Antibody Fv design against the co-chaperonin GroES

The target was the co-chaperonin GroES, with this sequence: MAIRFEPLHNMVLIQPQEKQDMSKGGIIIPDAAQEKSQEGLIVAVGPGRLDKDGKREVMSIKVGDKVLFPKFGGVELKSGGIEYIIMPESQIMAKIVG

The starting antibody Fv, numbered sequentially along each chain, was: VH: EVQLQQSGAELVKPGASVKLSCKASGYTFKNYVFYWVKQRPGQGPEWIGEIYLNDGETKFNEKFKSKATLTVDKSSSTAYIQLSSLTSEDSAVYYCSSDSWNLKNSQLENYWGQGTTLTVSS VL: DVVMTQTPKFLLVSAGDRVTITCKASQSVGSFLAWYQQKPGQSPKLLIYYASNRHTGVPDRFTGSGYGTDFTFTISAVQAEDLAVYFCQQNSPYPVTFGGGTKLEIK

Here is the predicted structure of the unmutated complex.
Amino acid sequence: MAIRFEPLHNMVLIQPQEKQDMSKGGIIIPDAAQEKSQEGLIVAVGPGRLDKDGKREVMSIKVGDKVLFPKFGGVELKSGGIEYIIMPESQIMAKIVG
Amino acid sequence: EVQLQQSGAELVKPGASVKLSCKASGYTFKNYVFYWVKQRPGQGPEWIGEIYLNDGETKFNEKFKSKATLTVDKSSSTAYIQLSSLTSEDSAVYYCSSDSWNLKNSQLENYWGQGTTLTVSS
Amino acid sequence: DVVMTQTPKFLLVSAGDRVTITCKASQSVGSFLAWYQQKPGQSPKLLIYYASNRHTGVPDRFTGSGYGTDFTFTISAVQAEDLAVYFCQQNSPYPVTFGGGTKLEIK
């Protein structure tokens, strides 16, 4: 397993899903209307913030979750030609179910 | 179906070099990493290093940095390890392994080759 | 280098028994710990990654847990086909290191 970034605190590491810029039927649609949010896979999750008693707060997001997140909401990272985004769990907009 | 096919067993003399191969087939993604692992009988595996298919970036176990050279041929999806100045301590099974995330089903894909036996004998 | 101390080194059990194997890291590896199964004459097979995630197709009798330095791998009800050597592996920090292995035999 070649993930080099360990998220701290409540941070999560996301591998963004590459957007399809082509509709079914061969029409290419520019992505300008989709610029506010993005889908991705959670590939690492921090241990949670420490509370006042020194215990770790439970993270709601798990490795393997597919999520919707803001396109400009985190820090971009790159390793081995693979792009990642790291952001606080609180910036994740939704789990994509089903 | 994904498969890592390693090159055949090698019998070589001390002081020689050998180049072993690992060909990946059946992947639908090109963003993956090859690992190389040495395993002697009765011992735990040793990680030699890794190389990324897309850009050739490598990481090495310092123990193997002067022994091993890792390369990749992107067009054939084949990774190579060259072992130099061979001694009997280099006799082992050498495995390649590969990782990639499948973003469609949110699953880690991990595969291992069948291993290549290297015997260094006078 | 992170030393992975794996215990026990050998287990002889009956089918249906619960098996517990531990790995202790000499420094924190976060959740970057995997468990592998290696059957006789075969290459390793990934069972658990990221401390607790089962790899695709791995039965739910195999579980992993832990964070930081102390990690546990459990087989809830051992089956005859589980005869193998089991290894833990950490991959942060570099270099990647493995535990010494646990040989599991079934009566």
């Amino acid at each position: 397993m070649a993930i080099r970034f360990e998220p701290l605190h409540n941070m999560v590491l996301i591998q963004p899903q590459e957007k399809q810029d082509m509709s079914k039927g061969g029409i290419i649609i520019p992505d300008a209307a989709q610029e506010k949010s993005q889908e991705g896979l959670i590939v690492a999750v921090g241990p949670g913030r420490l509370d006042k008693d020194g215990k770790r707060e439970v993270m709601s997001i798990k490795v393997g979750d597919k999520v919707l997140f803001p396109k400009f909401g985190g820090v971009e990272l790159k390793s081995g030609g693979i792009e990642y985004i790291i952001m606080p769990e609180s910036q994740i907009m939704a789990k994509i179910v089903g | 179906e994904v498969q890592l096919q390693q090159s055949g067993a090698e019998l070589v003399k001390p002081g020689a070099s050998v180049k072993l191969s690992c060909k990946a087939s059946g992947y639908t993604f090109k963003n993956y990493v090859f690992y190389w692992v040495k395993q002697r009988p009765g011992q735990g595996p040793e990680w030699i290093g890794e190389i990324y298919l897309n850009d050739g970036e490598t990481k090495f176990n310092e123990k193997f940095k002067s022994k091993a050279t890792l390369t990749v041929d992107k067009s054939s999806s084949t990774a190579y390890i060259q072992l130099s100045s061979l001694t009997s301590e280099d006799s082992a099974v050498y495995y390649c392994s590969s990782d990639s995330w499948n973003l469609k089903n949110s699953q880690l894909e991990n595969y291992w080759g069948q291993g290549t036996t290297l015997t260094v004998s006078s | 280098d992170v030393v992975m101390t794996q215990t026990p080194k050998f287990l002889l059990v009956s089918a249906g028994d619960r098996v517990t194997i531990t790995c202790k890291a000499s420094q924190s590896v976060g959740s970057f710990l995997a468990w592998y199964q290696q059957k006789p004459g075969q290459s390793p097979k990934l069972l658990i990654y990221y401390a607790s995630n089962r790899h695709t197709g791995v039965p739910d009798r195999f579980t992993g847990s832990g964070y930081g330095t102390d990690f546990t791998f459990t087989i809830s009800a051992v089956q005859a086909e589980d005869l193998a050597v089991y290894f833990c592996q950490q991959n942060s920090p570099y270099p990647v290191t493995f535990g010494g292995g646990t040989k599991l035999e079934i009566k």

All structures and binding effects described here were computed, and none was measured.

Trial 1 introduced heavy-chain p.Ser100Gly, and its predicted consequence for complex formation was a gain. Neither residue at this CDR-H3 position made steady contact with the target. Elsewhere, heavy-chain Val33 left target Ala2, and heavy-chain Tyr35 lost its hydrogen bonds to the backbone of target Met1 and Ala2. Glycine may have let the loop settle differently, but the contacts did not explain the gain. This design became the running best.

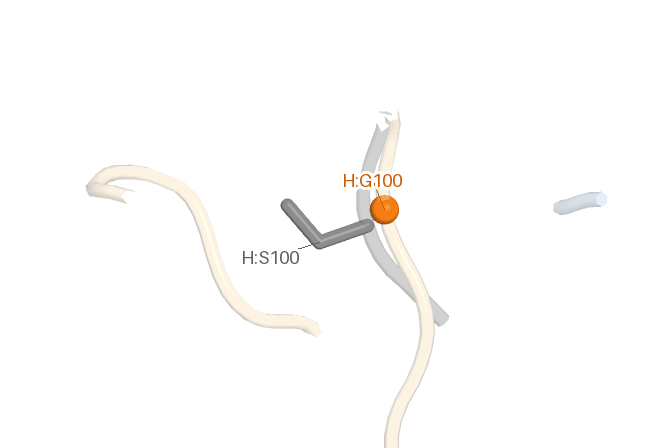
Heavy-chain p.Ser100Gly, with no target residue near enough to draw, in the close-up colours of gray for old side chains, orange for new and blue for the target. These views use one predicted model apiece and draw its polar contacts as dashes; the description keeps to bonds found in a majority of the models.

In trial 2, with heavy-chain p.Glu50Asp + p.Tyr52His + p.Leu103Asn in place, predicted binding fell sharply. The complex could not be modelled reliably. In CDR-H2, Glu50 had formed a salt bridge with target Arg4, and Tyr52 had rested on target Gly80 and Ile82. In CDR-H3, Leu103 had lain against target Gln15 and Leu41. A shorter acid or the loss of either greasy surface could have been responsible.

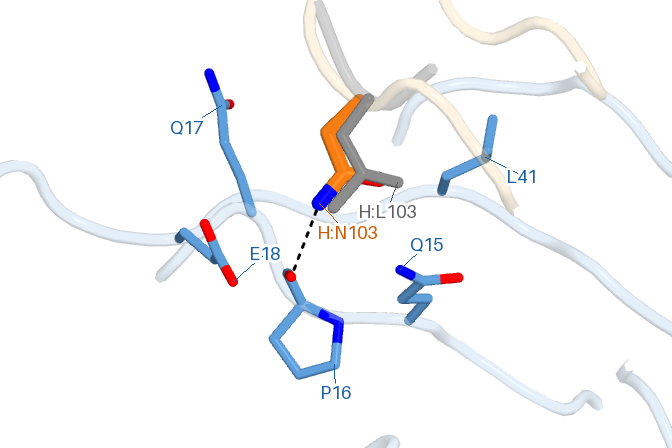
Heavy-chain p.Leu103Asn beside target Gln15, Gln17 and Leu41.

In trial 3, the heavy-chain p.Val33Lys + p.Tyr35Phe + p.Trp101Val variant was expected to bind much more weakly than the running best. Again no dependable arrangement emerged. In CDR-H1, Val33 had lacked a steady contact and Tyr35 had touched target Met1, while Trp101 in CDR-H3 had covered target Leu41, Val43, Val63 and Gly64. Valine was probably too small to span that hydrophobic patch, though its effect was not isolated.

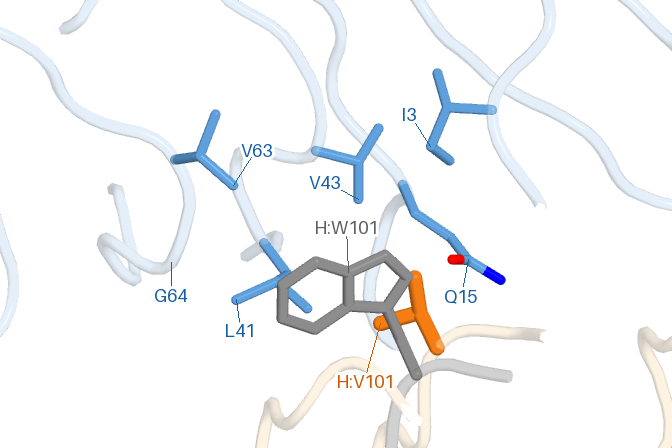
Heavy-chain p.Trp101Val with target Leu41, Val43, Val63 and Gly64.

In trial 4, light-chain p.Asn53Tyr yielded a binder predicted to grip the target about as firmly as the running best. The asparagine in CDR-L2 had only grazed target Val63, whereas tyrosine packed against it and hydrogen-bonded to its backbone. Heavy-chain Tyr35 also recovered its bonds to target Met1 and Ala2. The extra contacts brought no evident benefit, and the mutation was set aside.

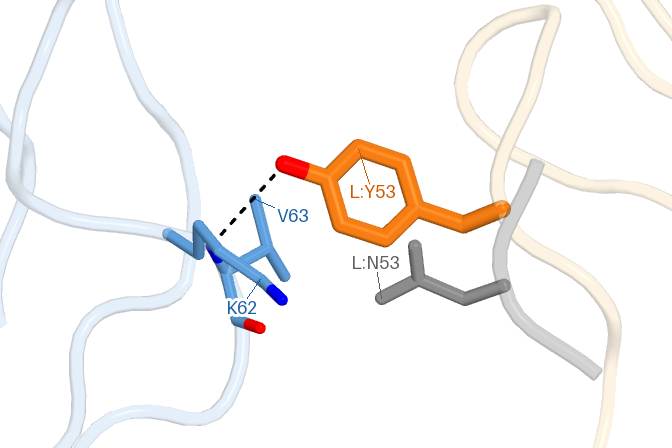
Light-chain p.Asn53Tyr next to target Lys62 and Val63.

Following heavy-chain p.Ser106Ala in trial 5, the target was predicted to be bound about as well as by the running best. This CDR-H3 serine had brushed target Leu41, Gly64 and Lys66, and alanine brushed only the first two. The hydroxyl apparently contributed little, and the running best stood.

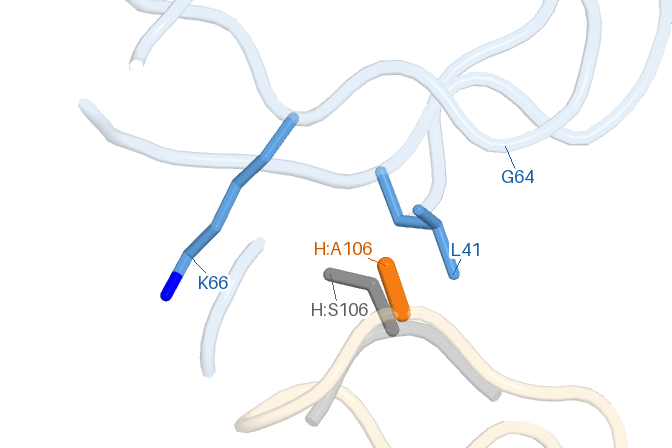
Heavy-chain p.Ser106Ala near target Leu41, Gly64 and Lys66.

Trial 6 combined heavy-chain p.Glu50Asp + p.Leu103Asn with light-chain p.Asn91Met, and the predicted consequence was a large loss. No trustworthy complex was obtained. Asn91 in CDR-L3 had packed against target Met1 and hydrogen-bonded to its backbone, with a further main-chain bond to target Arg4. Methionine lacks that polar amide. However, the two heavy-chain mutations were shared with trial 2, which cast suspicion on that pair without separating its members.

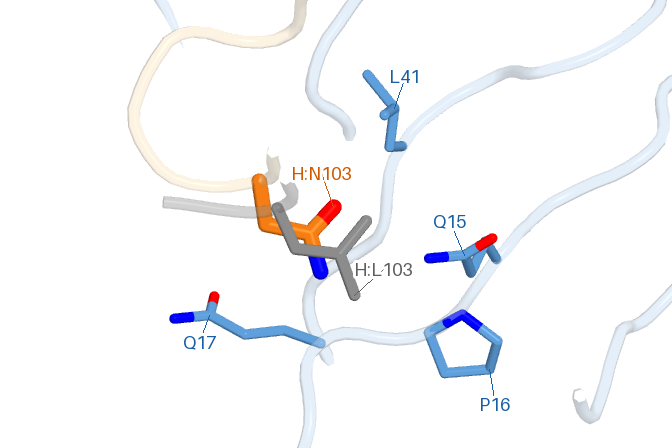
Heavy-chain p.Leu103Asn facing target Gln15, Pro16, Gln17 and Leu41.

In trial 7, with heavy-chain p.Asp99Val in place, predicted binding stayed roughly level. Aspartate and valine at this CDR-H3 position both leaned against target Met1, suggesting that the short acid gained little from its charge. The mutation was not kept.

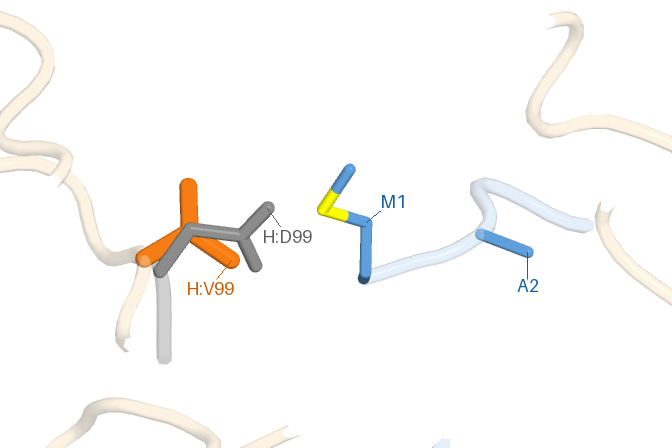
Heavy-chain p.Asp99Val beside target Met1 and Ala2.

In trial 8, the heavy-chain p.Asp99Glu + p.Asn105Ser + p.Ser106Ala variant was expected to bind more tightly than the running best. Glu99 kept the packing against target Met1 and added hydrogen bonds to the backbone of both Met1 and Ala2. Its extra methylene plausibly supplied reach that aspartate lacked and valine could not offer. Further along CDR-H3, position 105 stayed out of steady contact, while Ala106 settled against target Lys66. Heavy-chain Val33 also met target Ala2, and light-chain Tyr49 met target Met1. Credit could not be divided, and all three mutations were carried forward.

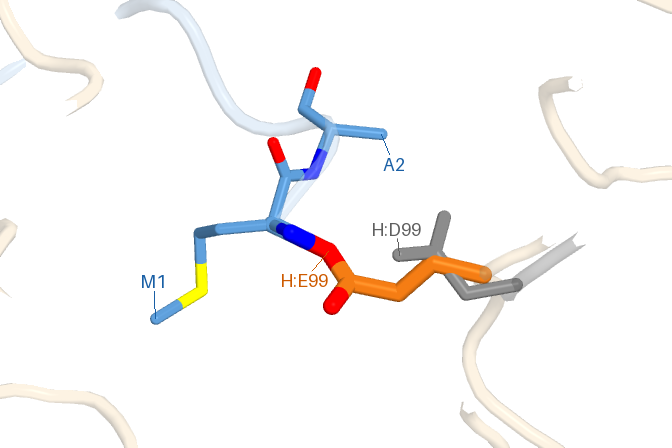
Heavy-chain p.Asp99Glu with target Met1 and Ala2.

In trial 9, heavy-chain p.Phe29Leu + p.Leu53Tyr with light-chain p.Asn53Tyr yielded a binder predicted to grip more firmly than the running best. The heavy-chain positions, in CDR-H1 and CDR-H2, had no steady target contact before or after, but neighbouring Asn54 gained packing and a backbone hydrogen bond at target Gly81. Light-chain Tyr53 engaged target Val63 as in trial 4. Since it had made no difference alone, an indirect adjustment of the heavy-chain loops was a reasonable inference. All three were retained.

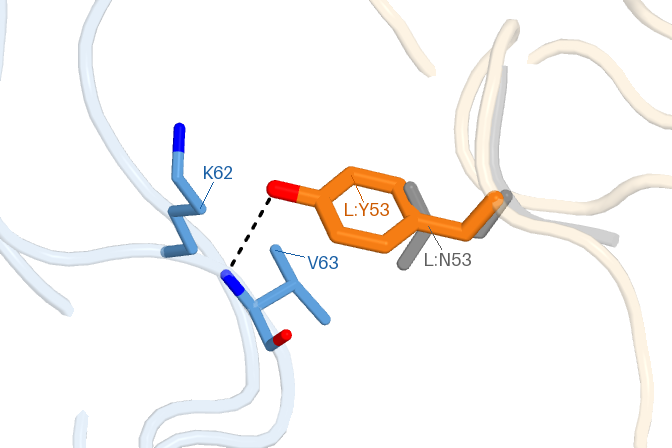
Light-chain p.Asn53Tyr alongside target Lys62 and Val63.

Following heavy-chain p.Tyr52Gln + p.Asn54His and light-chain p.Tyr53Leu in trial 10, the target was predicted to be bound far worse than by the running best. Gln52 still touched target Gly80 but lost the tyrosine's contact with Ile82 and its bond to the Ala2 backbone. His54 let go of target Gly81, and heavy-chain Asp55 and Glu57 lost their backbone bonds to the same target loop. Light-chain Leu53 kept only packing against target Val63. Glycines leave their backbone exposed to closely fitted partners, and disturbing that fit in CDR-H2 was a likely cause.

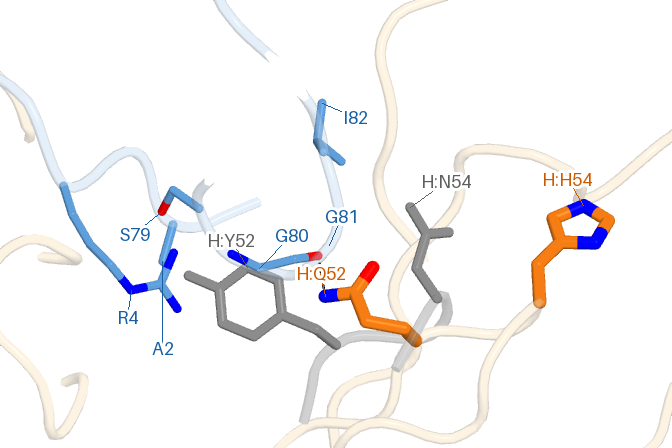
Heavy-chain p.Tyr52Gln + p.Asn54His around target Ala2, Gly80, Gly81 and Ile82.

Trial 11 joined heavy-chain p.Asn31Glu + p.Asp55Glu to light-chain p.Phe32Trp, and the predicted consequence was a loss. Glu31 in CDR-H1 traded packing against target Ile82 for a hydrogen bond to Gln15. Glu55 formed a salt bridge with target Lys78 but gave up Gly80 and the bond to Gly81. In CDR-L1, Trp32 left target Ile3, kept Glu6, and reached Ala44 and Phe5, bonding to the latter's backbone. New contacts appeared at target Ala2 and Arg4, but heavy-chain Val33 left Ala2 and Tyr35 lost both backbone bonds. The larger side chains may have displaced a better fit.

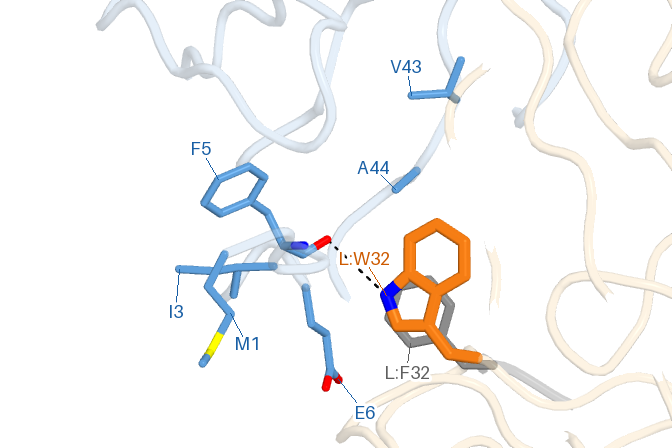
Light-chain p.Phe32Trp among target Ile3, Phe5, Glu6 and Ala44.

In trial 12, with heavy-chain p.Val33Lys in place, predicted binding fell. Valine had packed against target Ala2. Lysine hydrogen-bonded to the backbone of target Met1 but brought its positive charge near target Arg4, and heavy-chain Tyr35 lost its two backbone bonds. Repulsion and crowding were plausible reasons, and may have contributed in trial 3 as well.

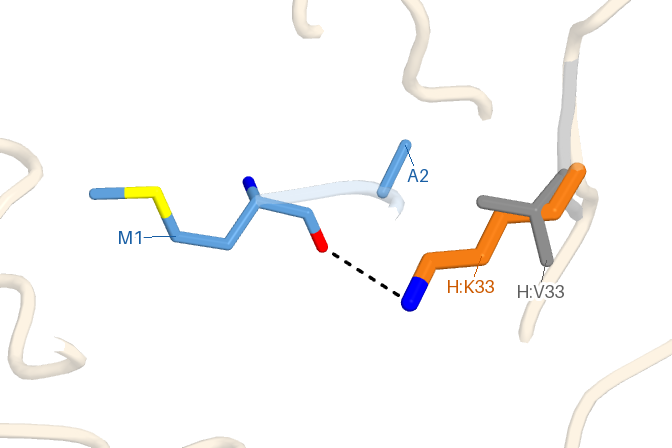
Heavy-chain p.Val33Lys close to target Met1 and Ala2.

In trial 13, the variant with heavy-chain p.Tyr52Phe + p.Leu103Phe and light-chain p.Tyr53Trp was expected to bind about as tightly as the running best. Phe52 lost the bond to target Ala2 but stayed on Gly80 and Ile82, suggesting that the ring mattered more than the hydroxyl. Phe103 left target Gln15, kept Gln17 and Leu41, and extended to Glu39, Gly40 and Lys66. Trp53 lost its backbone bond but lay against target Lys62 and Val63, while heavy-chain Trp101 gained target Ile3. These aromatic replacements seemed tolerated, although opposing effects could have cancelled. None was kept.

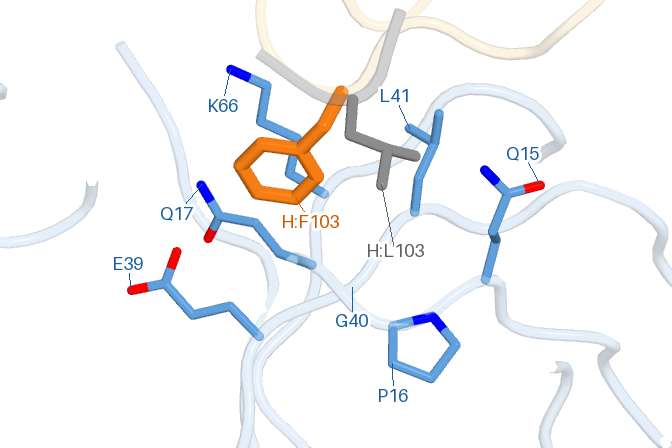
Heavy-chain p.Leu103Phe with target Gln17, Glu39, Gly40, Leu41 and Lys66.

In trial 14, heavy-chain p.Trp101Arg + p.Ala106Ser with light-chain p.Asn91Asp yielded a binder predicted to grip less firmly than the running best. Arg101 held target Leu41 and Val43 but no longer covered Val63 and Gly64. Ser106 and Asp91 preserved their predecessors' contacts. Replacing a broad ring with a narrow, charged side chain on a greasy patch was the most visible explanation, though the new charge at light-chain position 91 could also have mattered.

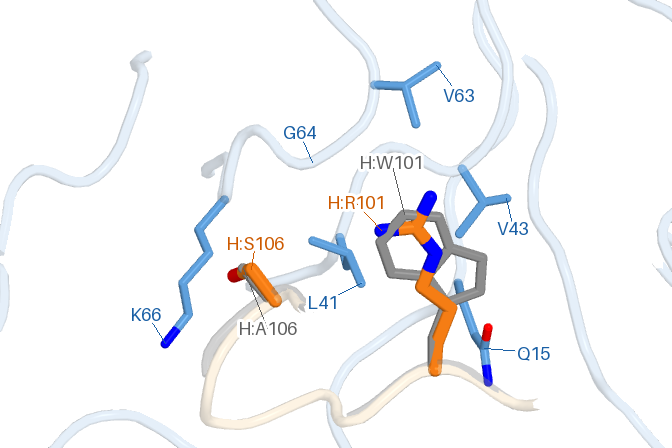
Heavy-chain p.Trp101Arg + p.Ala106Ser with target Leu41, Val43, Val63, Gly64 and Lys66.

Following heavy-chain p.Asp55Thr + p.Trp101Leu + p.Lys104Tyr in trial 15, the target was predicted to be bound far worse than by the running best. The model gave no reliable placement. Asp55 had held target Gly80 and Gly81, and Lys104 in CDR-H3 had made a main-chain bond to target Lys66 while lying near the like charge of target Lys24. Every variant lacking Trp101 had now lost ground, suggesting that hydrophobicity without breadth was insufficient, although each carried other mutations.

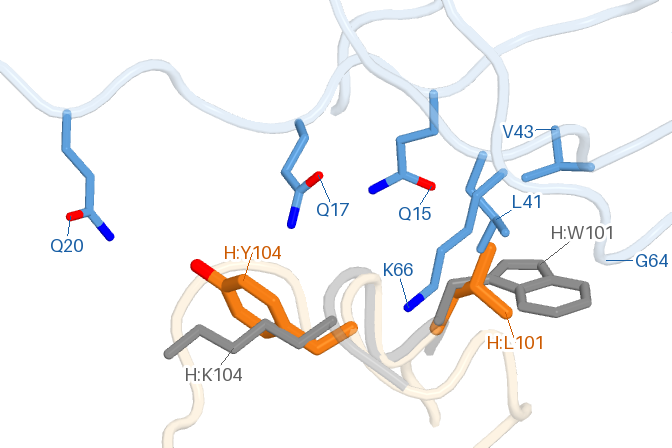
Heavy-chain p.Trp101Leu + p.Lys104Tyr near target Gln15, Leu41, Val43 and Lys66.

Trial 16 brought together heavy-chain p.Asn31Tyr + p.Glu99Asp and light-chain p.Asn91Asp, and the predicted consequence was a loss. Tyr31 stayed on target Ile82 and added a hydrogen bond to Glu18. Asp99 kept its hold on target Met1 but missed Ala2, consistent with the value of glutamate's reach. Heavy-chain Leu108 gained target Met1, whereas Tyr35 lost its backbone bonds and Asn54 its packing against target Gly81. Light-chain Asp91 again preserved its contacts, yet its presence in two variants with weaker predicted binding left it suspect.

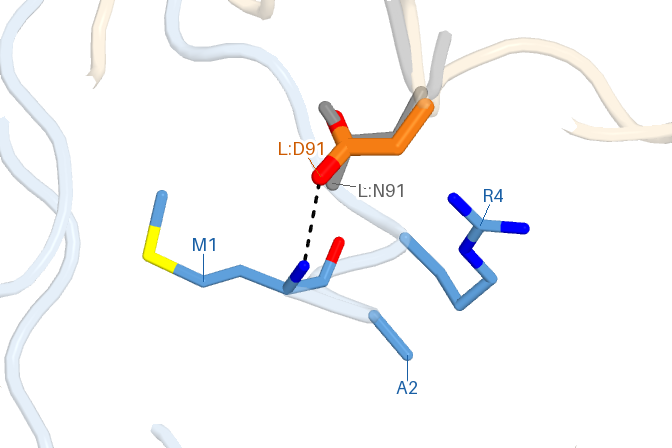
Light-chain p.Asn91Asp beside target Met1, Ala2 and Arg4.

In trial 17, with light-chain p.Ser31Tyr + p.Tyr50Arg + p.Ser92Tyr in place, predicted binding rose. The serines in CDR-L1 and CDR-L3 had scarcely reached target Glu6 and Arg4, respectively, and the tyrosines packed against them. Arg50 in CDR-L2 stayed on target Met1 and Ala44, left Val63, and bonded to the backbone of Val43 instead of Val45. Light-chain Phe32 and Tyr67 added packing at target Arg4 and Glu6, and heavy-chain Tyr52 bonded to Arg4, while light-chain Tyr53 lost its bond to target Val63. Fuller enclosure of the target's N-terminal segment probably helped, though no mutation was isolated. All three were kept.

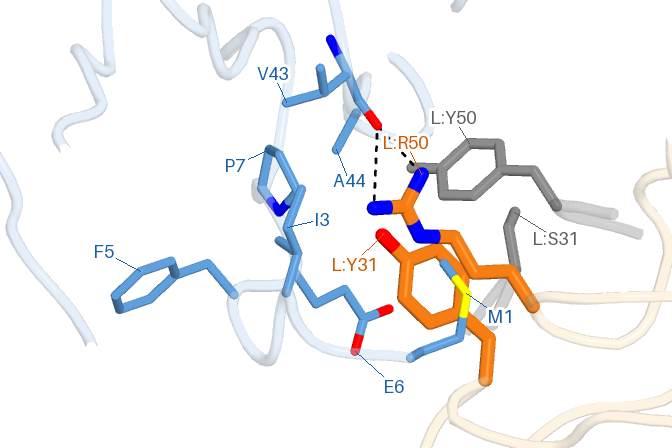
Light-chain p.Ser31Tyr + p.Tyr50Arg with target Met1, Glu6, Val43 and Ala44.

That design was the overall best, with a confidently modelled interface and far better predicted binding than the start. It carried heavy-chain p.Phe29Leu + p.Leu53Tyr + p.Asp99Glu + p.Ser100Gly + p.Asn105Ser + p.Ser106Ala and light-chain p.Ser31Tyr + p.Tyr50Arg + p.Asn53Tyr + p.Ser92Tyr.

Its sequence was: VH: EVQLQQSGAELVKPGASVKLSCKASGYTLKNYVFYWVKQRPGQGPEWIGEIYYNDGETKFNEKFKSKATLTVDKSSSTAYIQLSSLTSEDSAVYYCSSEGWNLKSAQLENYWGQGTTLTVSS VL: DVVMTQTPKFLLVSAGDRVTITCKASQSVGYFLAWYQQKPGQSPKLLIYRASYRHTGVPDRFTGSGYGTDFTFTISAVQAEDLAVYFCQQNYPYPVTFGGGTKLEIK

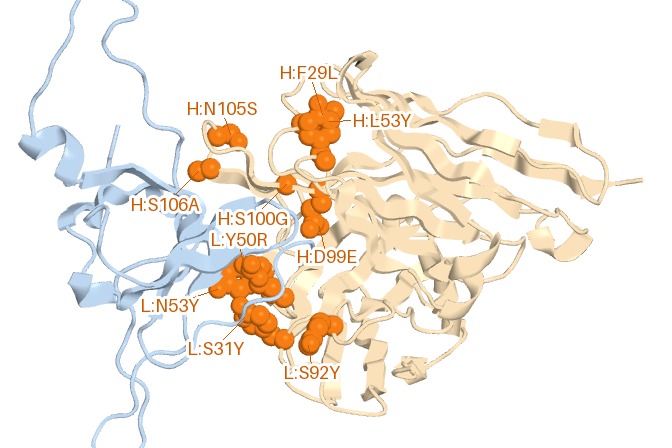
The whole final complex, with the target pale blue, the binder pale orange and side chains differing from the start as orange spheres.

The predictions favored a binder that enclosed the target's N-terminal segment. At target Met1 and Ala2, that meant backbone hydrogen-bond partners with enough reach, namely heavy-chain Glu99 and Tyr35 and light-chain Asn91, beside a small, uncharged heavy-chain Val33. At target Arg4 and Glu6, it meant aromatic packing from light-chain positions 31, 32, 92 and 94, with heavy-chain Glu50 pairing with the arginine.

On the target patch of Leu41, Val43 and Val63, the predictions favored the broad ring of heavy-chain Trp101, flanked by leucine or phenylalanine at 103. At target Gly80 to Ile82, they favored an aromatic at heavy-chain 52 and short polar side chains at 54 and 55. They argued against a lysine at heavy-chain 33 near target Arg4 and, less certainly because the mutations came in groups, against shrinking or charging the hydrophobic anchors, disturbing CDR-H2, or placing an acid at light-chain 91. An added hydrogen bond or salt bridge did not by itself ensure better predicted binding.